Q: A phenylalanine on one of the target's helices sits amid aliphatic and acidic side chains. What is this protein, and what is set against it?

A: It is a DUF4240 domain-containing protein from Neisseriaceae, paired with a 63-residue minibinder. However believable, all structures and outcomes here are computed, not measured.

Q: The target sequence is: MKWAIYKENSRDLGFALACLDYQAITIEELKKWLDIVLMDTPTEELPNYFFNLVDADQDHFANDIGYTPGSNLSRYEKYALEGIAYIRKVRPLIDMVVKEETALKALQNNPQILERFKKFFPFVEI

The starting binder is: LPPELREMLSGMSPDNQAKALLLVQASMNREHRRRGYSRREFYQSPEFRDFLRFMFRLFFGYR

Modelled complex:
Amino acid sequence: MKWAIYKENSRDLGFALACLDYQAITIEELKKWLDIVLMDTPTEELPNYFFNLVDADQDHFANDIGYTPGSNLSRYEKYALEGIAYIRKVRPLIDMVVKEETALKALQNNPQILERFKKFFPFVEI
Amino acid sequence: LPPELREMLSGMSPDNQAKALLLVQASMNREHRRRGYSRREFYQSPEFRDFLRFMFRLFFGYR
Repeated sequence: MKWAIYKENSRDLGFALACLDYQAITIEELKKWLDIVLMDTPTEELPNYFFNLVDADQDHFANDIGYTPGSNLSRYEKYALEGIAYIRKVRPLIDMVVKEETALKALQNNPQILERFKKFFPFVEI
Repeated sequence: LPPELREMLSGMSPDNQAKALLLVQASMNREHRRRGYSRREFYQSPEFRDFLRFMFRLFFGYR
């Protein structure tokens, strides 16, 4: 599978980072996905900044990337990511954008988000 | 190159060798920024040993 992790097409990197930002995954789970991308992609096709991301200690990815990856997620798709966060409870869930009922409804109404999440993070139980 | 890194690289494809060397360079640059390590200090550091363990898990996936 070829991941969209480039400045001109960053939809997959943007989705993974949104999953972190909306508390659906942990930093350790993002790093596992980055490991998958690193090993699935020929070296000459990897952006140089990618080698800094796989060993990042904290949420400093924007500084290492040098541009803002676009996820192209709608408002309701972002609420669906918080729905995953409310189900998984792997993060403290403070400063959530929407209430649990709203987030879970958005997740139910946007099943493509859960399908994509499972594809990105097959090592996660949900 | 440290002997343990040379031995790890000897078990890799050329593509994986390139990845490993780029990962080592990125880690060395990070530790230089954080701790002021020279190249020699990095290779002698506990941070390098931890990073080497991470690379073994990544490339070989065994315990």

How does N16I+K19R+L22I+A26P fare?

A: It ranks far lower than the start, with no reliable pose. In binder helix 2, K19 originally hydrogen-bonds to the target backbone at L38 and T41, while K19, L22 and A26 rest against that phenylalanine, target F51. N16 only grazes target M39. Proline may disrupt the helix, but no swap is isolated.

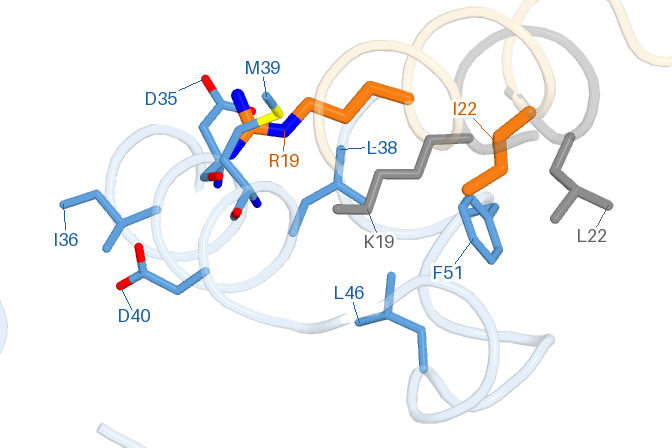
K19R and L22I laid onto the earlier pose, old side chains gray and new orange, with target residues including L38, M39 and F51 blue. Each close-up shows one of several predicted models, with close polar atoms joined by dashes; the description keeps to bonds found in a majority of the models.

Q: What about A18I+L23Y+A26V?

A: It comes out far behind in the prediction and cannot be placed confidently. Binder A18 normally meets target T43, L23 meets L38 and F51, and A26 meets F51. All three grow, which may crowd the contact face.

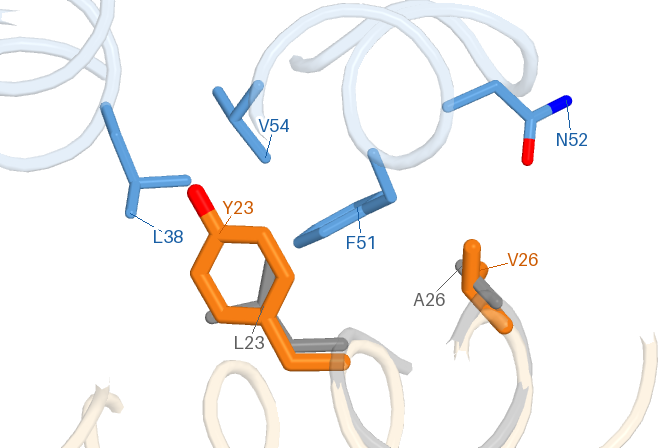
L23Y and A26V near target L38, F51 and V54.

Q: And S27P+R30S+R57E?

A: This is predicted to be very harmful. Binder S27 and R30 lose their faint touches around target D55, and position 57 makes no lasting contact either way. Binder A26 also leaves target F51, perhaps because the neighboring proline distorts helix 2.

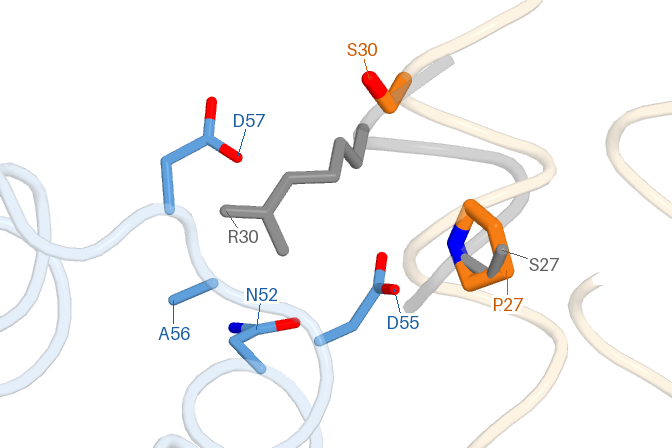
R30S and S27P near target N52, D55 and D57.

Q: What does K19Q do alone?

A: Predicted affinity falls steeply, and no dependable pose remains. Lysine lays its hydrocarbon stem against target T43 and F51 while bonding to the backbone of L38 and T41. Shorter, neutral glutamine probably cannot do both jobs.

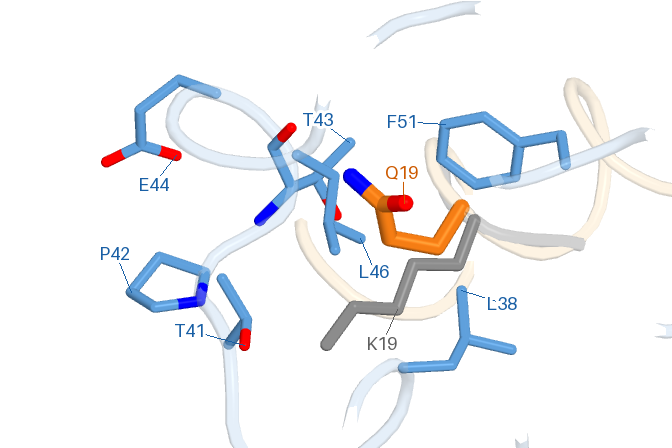
K19Q laid onto the earlier pose, near target L38, T41, T43 and F51.

Q: How about K19T+L22F+L23M+A26W?

A: It is far inferior by the score, and its placement is uncertain. Every swap alters a residue touching target F51. Losing the lysine could be enough, so the aromatics cannot be judged separately.

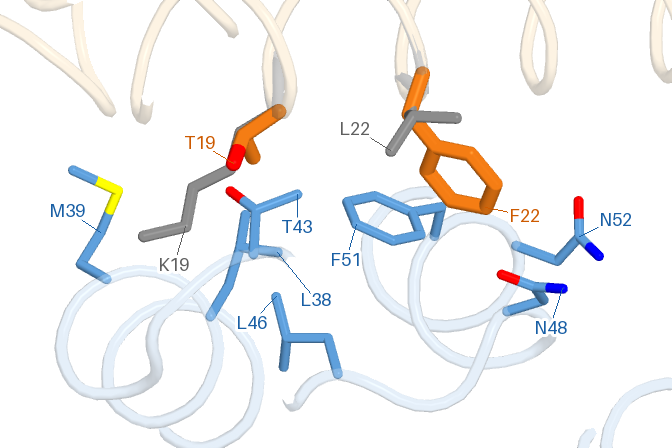
K19T and L22F laid onto the earlier pose, near target L38, T43 and F51.

Q: And L23I+A26R+F51L, which includes the binder's own F51?

A: That variant ranks much lower. R26 still meets target F51, but I23 only brushes L38 and F51, and binder position 51, in helix 4, loses target D55. Looser packing may be responsible, although binder K19 gains contact with target L38.

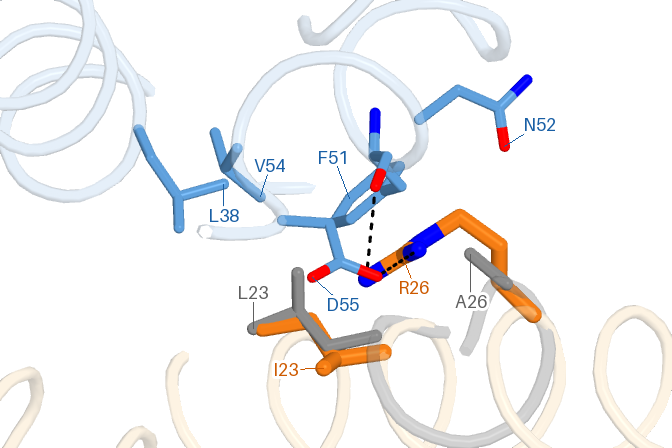
A26R and L23I near target L38, F51 and V54.

Q: What happens with Y43F+F54H+F56G?

A: It comes out ahead in the prediction and becomes the parent, the design that further swaps build on. Binder F54 only skims target D35 and V54, whereas H54 hydrogen-bonds to D35. Positions 43 and 56 have no stable target contact. Binder K19 gains target L38, and binder F51 loses D55. A polar partner for the carboxylate plausibly helps, though three swaps arrive together.

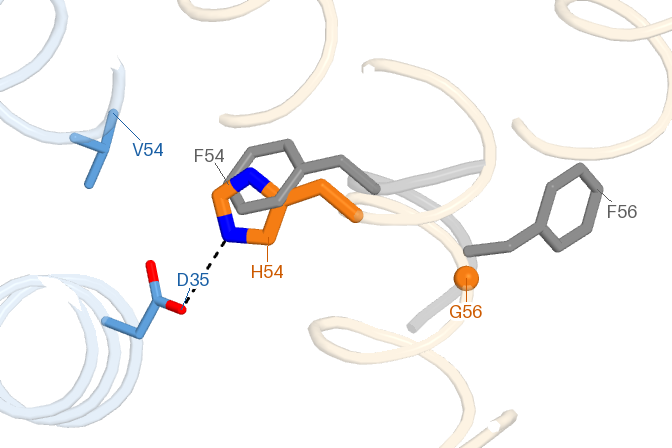
F54H and F56G, with target D35 and V54.

Q: What does F51R do to that binder?

A: Predicted affinity rises, and the swap is carried forward. The parent's phenylalanine has no steady partner, while arginine forms a salt bridge with target D55. A long, positive side chain appears to suit this acidic spot.

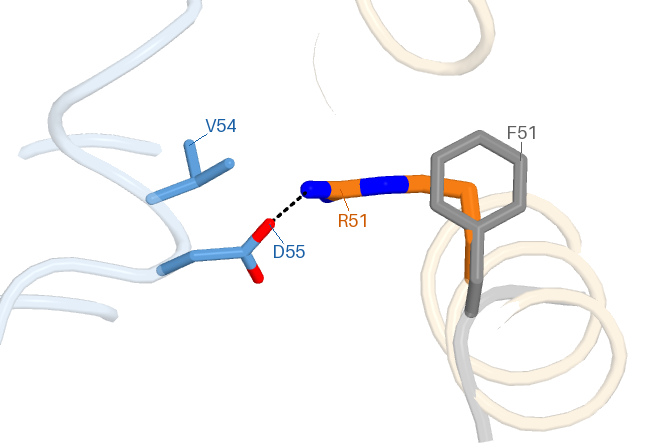
Binder F51R near target V54 and D55.

Q: How does D15T+A18Q+L23V compare?

A: It ranks far below the parent. Binder D15's hydrogen bonds to target T43 vanish, leaving T15 and Q18 scarcely touching it. V23 only grazes target L38, F51 and V54, and binder K19 slips off F51. Helix 2 seems to loosen along several turns.

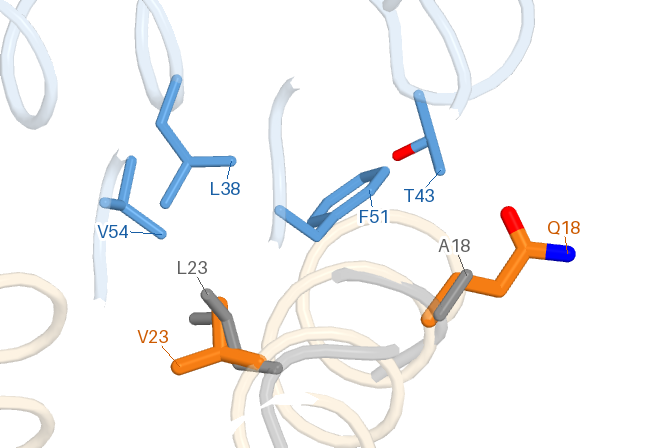
L23V and A18Q near target L38, T43, F51 and V54.

Q: And S38T?

A: It is predicted to be harmless, ranking about level, so the parent stays. Neither side chain at this binder loop position holds a target contact.

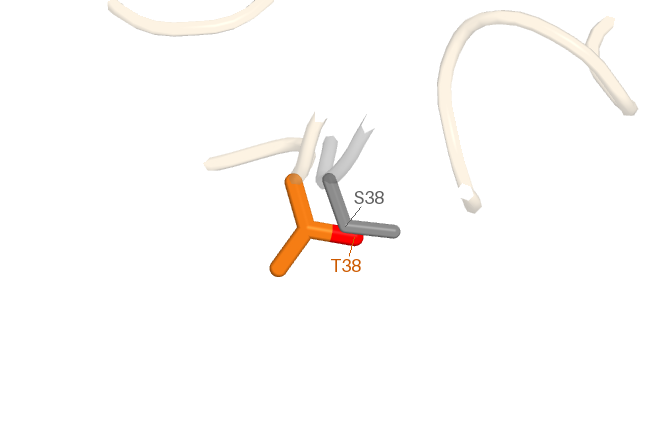
S38T, with no target residue close enough to draw.

Q: What about L1M+S13N+R30Y+E31Q?

A: This variant is superior by the score and becomes the parent. Binder Y30 lies against target D55, as R30 does in the previous parent, and the other three positions make no steady contact. Binder R51 gains packing against target V54, but the contacts do not reveal which swap matters.

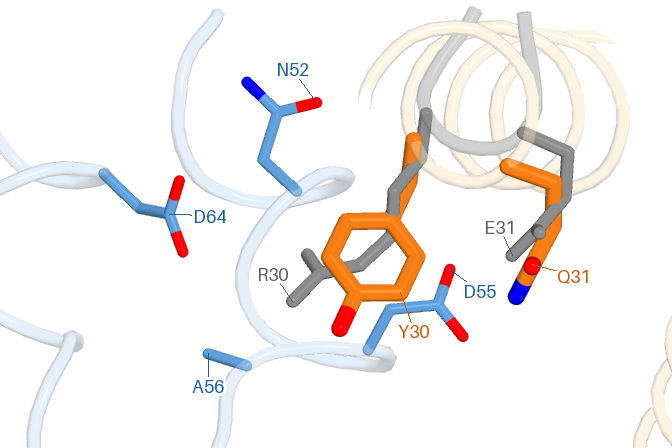
R30Y and E31Q, with target N52, D55 and A56.

Q: What is the effect of L58F?

A: Predicted affinity falls sharply. In binder helix 4, either side chain contacts target D35, L38 and M39, though binder R51 now loses V54. The contacts explain little of so large a drop; the bulkier ring may shift the helix.

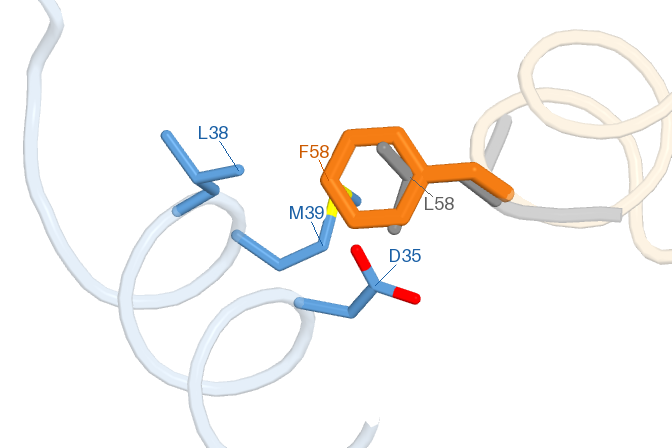
L58F near target D35, L38 and M39.

Q: And L23V by itself?

A: It ranks lower. Valine keeps target F51 and V54 but loses L38, and binder K19 loses F51. Leucine's extra reach seems necessary to span this hydrophobic patch.

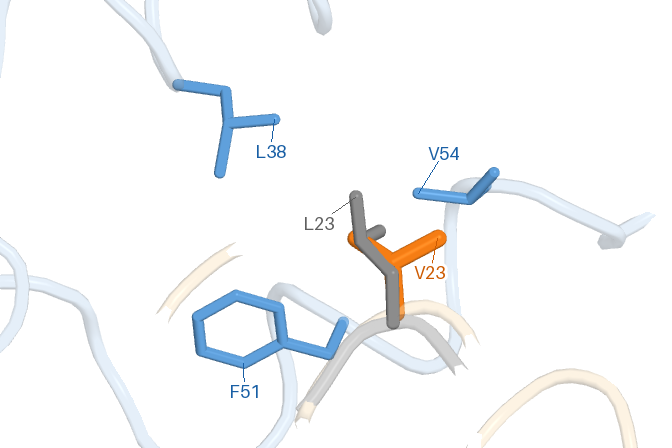
L23V near target L38, F51 and V54.

Q: What does H54F do?

A: The reversal is predicted to be very harmful. Phenylalanine still lies against target D35 but cannot hydrogen-bond to it. Binder S27 also loses a hydrogen bond to target D55, and R51 leaves V54. This single swap supports a role for histidine in the earlier gain.

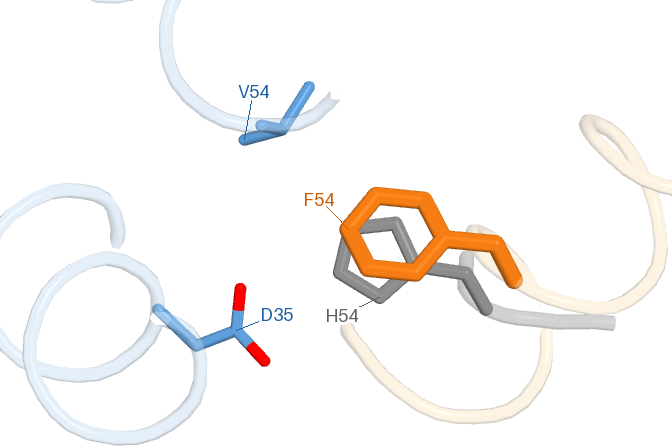
H54F near target D35 and V54.

Q: How about L22P?

A: It comes out far behind in the prediction. Proline still touches target F51, but binder K19 loses that ring and R51 loses target V54. Lacking a backbone NH, proline probably bends helix 2 and disturbs contacts beyond its own.

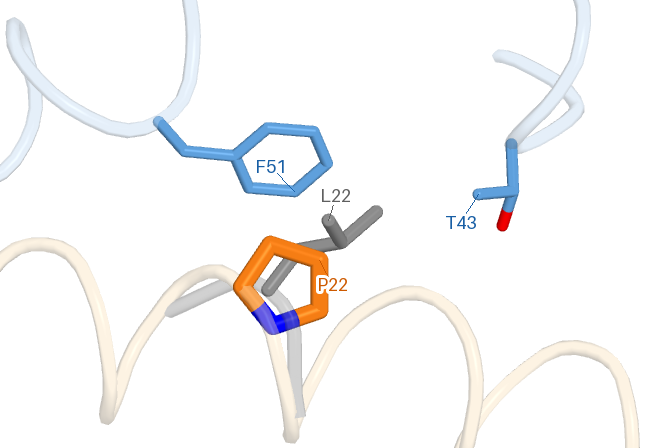
L22P near target T43 and F51.

Q: Where does D15H+K19L+A26H+H54Y rank?

A: Far lower, with no trustworthy pose. It replaces the binder residues that hydrogen-bond to target T43, L38, T41 and D35, and enlarges the alanine beside target F51. Any of these could contribute.

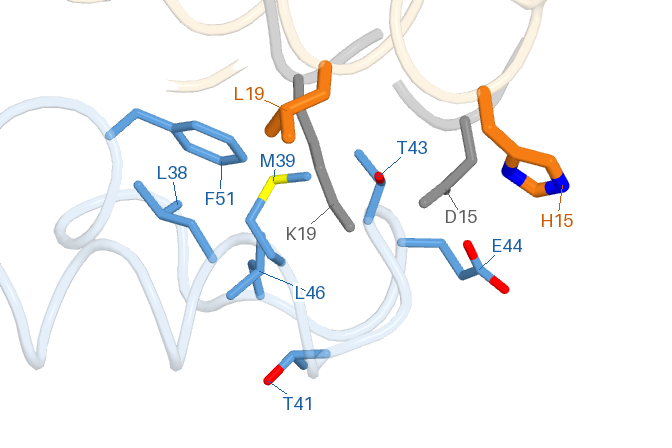
K19L and D15H near target L38, T41, T43 and F51.

Q: And D15E+Y30R+Q31E+R51L?

A: It is inferior by the score. Binder E15 keeps part of the hydrogen bonding to target T43 and stays near the like-charged E44. R30 trades packing against target D55 for a bond to N52's backbone, and position 31 remains out of contact. L51 gives up the D55 salt bridge and V54 packing, a likely cost. Binder A18 and K19 also lose target T43 and F51, respectively.

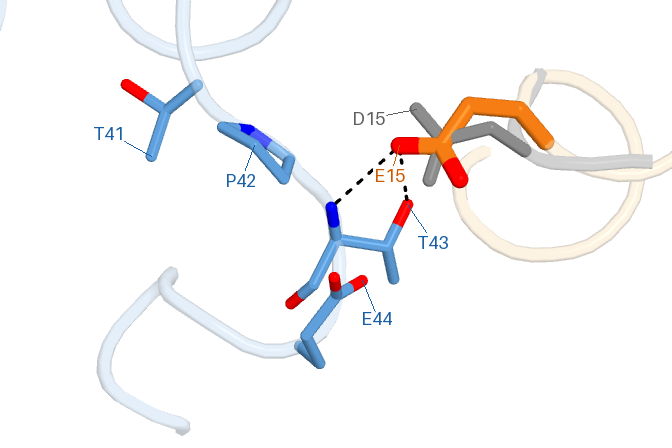
D15E near target T43 and E44.

Q: What comes of D15I+L22M+A26G?

A: Predicted affinity falls a long way. I15 loses the hydrogen bonds to target T43, G26 hardly reaches F51, and binder A18 and K19 again lose T43 and F51. M22 touches both of those target residues, binder Y30 gains target A56, and binder R33 forms a salt bridge with D64, but these additions apparently do not compensate.

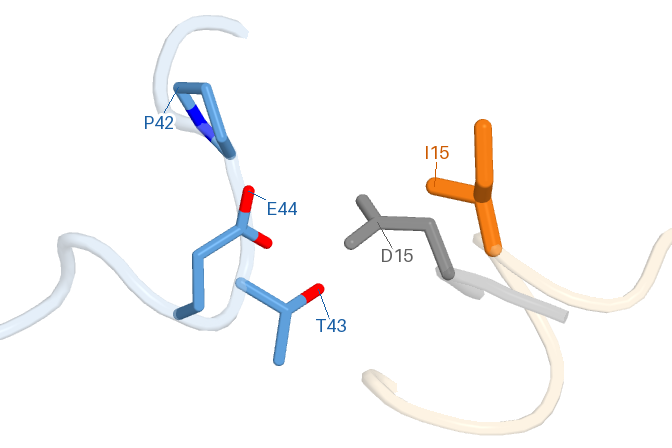
D15I near target P42, T43 and E44.

Q: And L23I+Y30R+R51L+H54F?

A: It ranks much lower. I23 keeps target V54 but loses L38 and F51, R30 and L51 merely brush D55, and F54 lies against V54 instead of bonding to D35. Hydrophobic and polar losses probably combine.

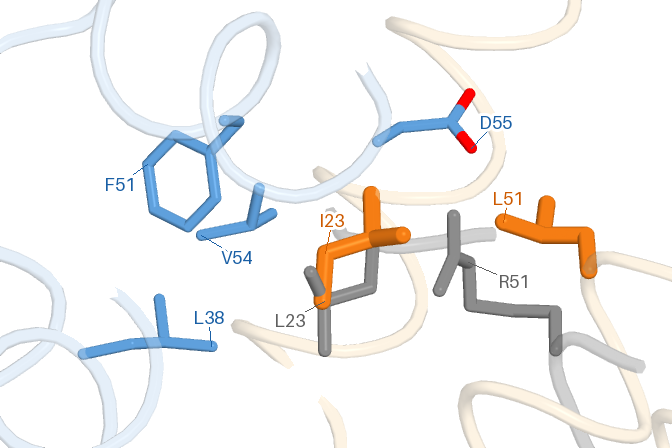
L23I and R51L near target L38, F51, V54 and D55.

Q: Which design is best overall?

A: The parent carrying L1M+S13N+R30Y+E31Q+Y43F+F51R+F54H+F56G. It ranks far above the start, with a confidently predicted interface.

Its sequence is: MPPELREMLSGMNPDNQAKALLLVQASMNYQHRRRGYSRREFFQSPEFRDRLRHMGRLFFGYR

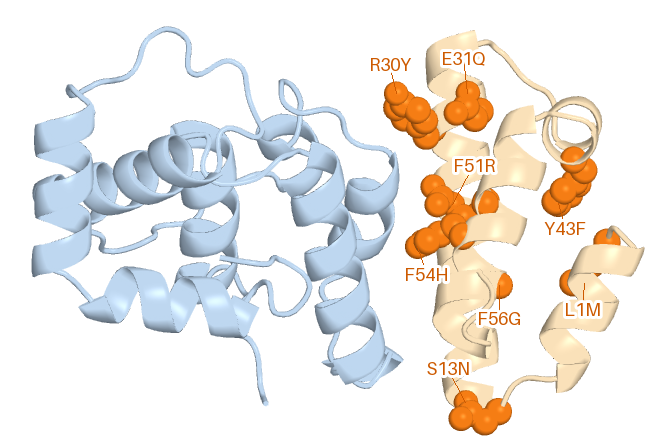
The whole final complex, target pale blue and binder pale orange, with side chains that differ from the start as orange spheres.

Q: What does this target want from a binder?

A: The predictions favor a close hydrophobic fit bordered by specific polar bonds. On binder helix 2, that means lysine at 19 for the target backbone at L38 and T41, and leucine at 23 to span target L38, F51 and V54. Binder L22 and A26 cover target F51, while D15 and A18 hold T43, although the evidence for 15, 18 and 26 comes only from combined swaps. Binder S27 and Y30 meet target D55.

On helix 4, they favor arginine at 51 for target D55, histidine at 54 for D35, and leucine at 58 against L38 and M39, with binder F59 also on M39. They disfavor proline in helix 2, shorter or beta-branched residues at 23, phenylalanine at 58, and hydrophobic replacements for the partners of those two target aspartates.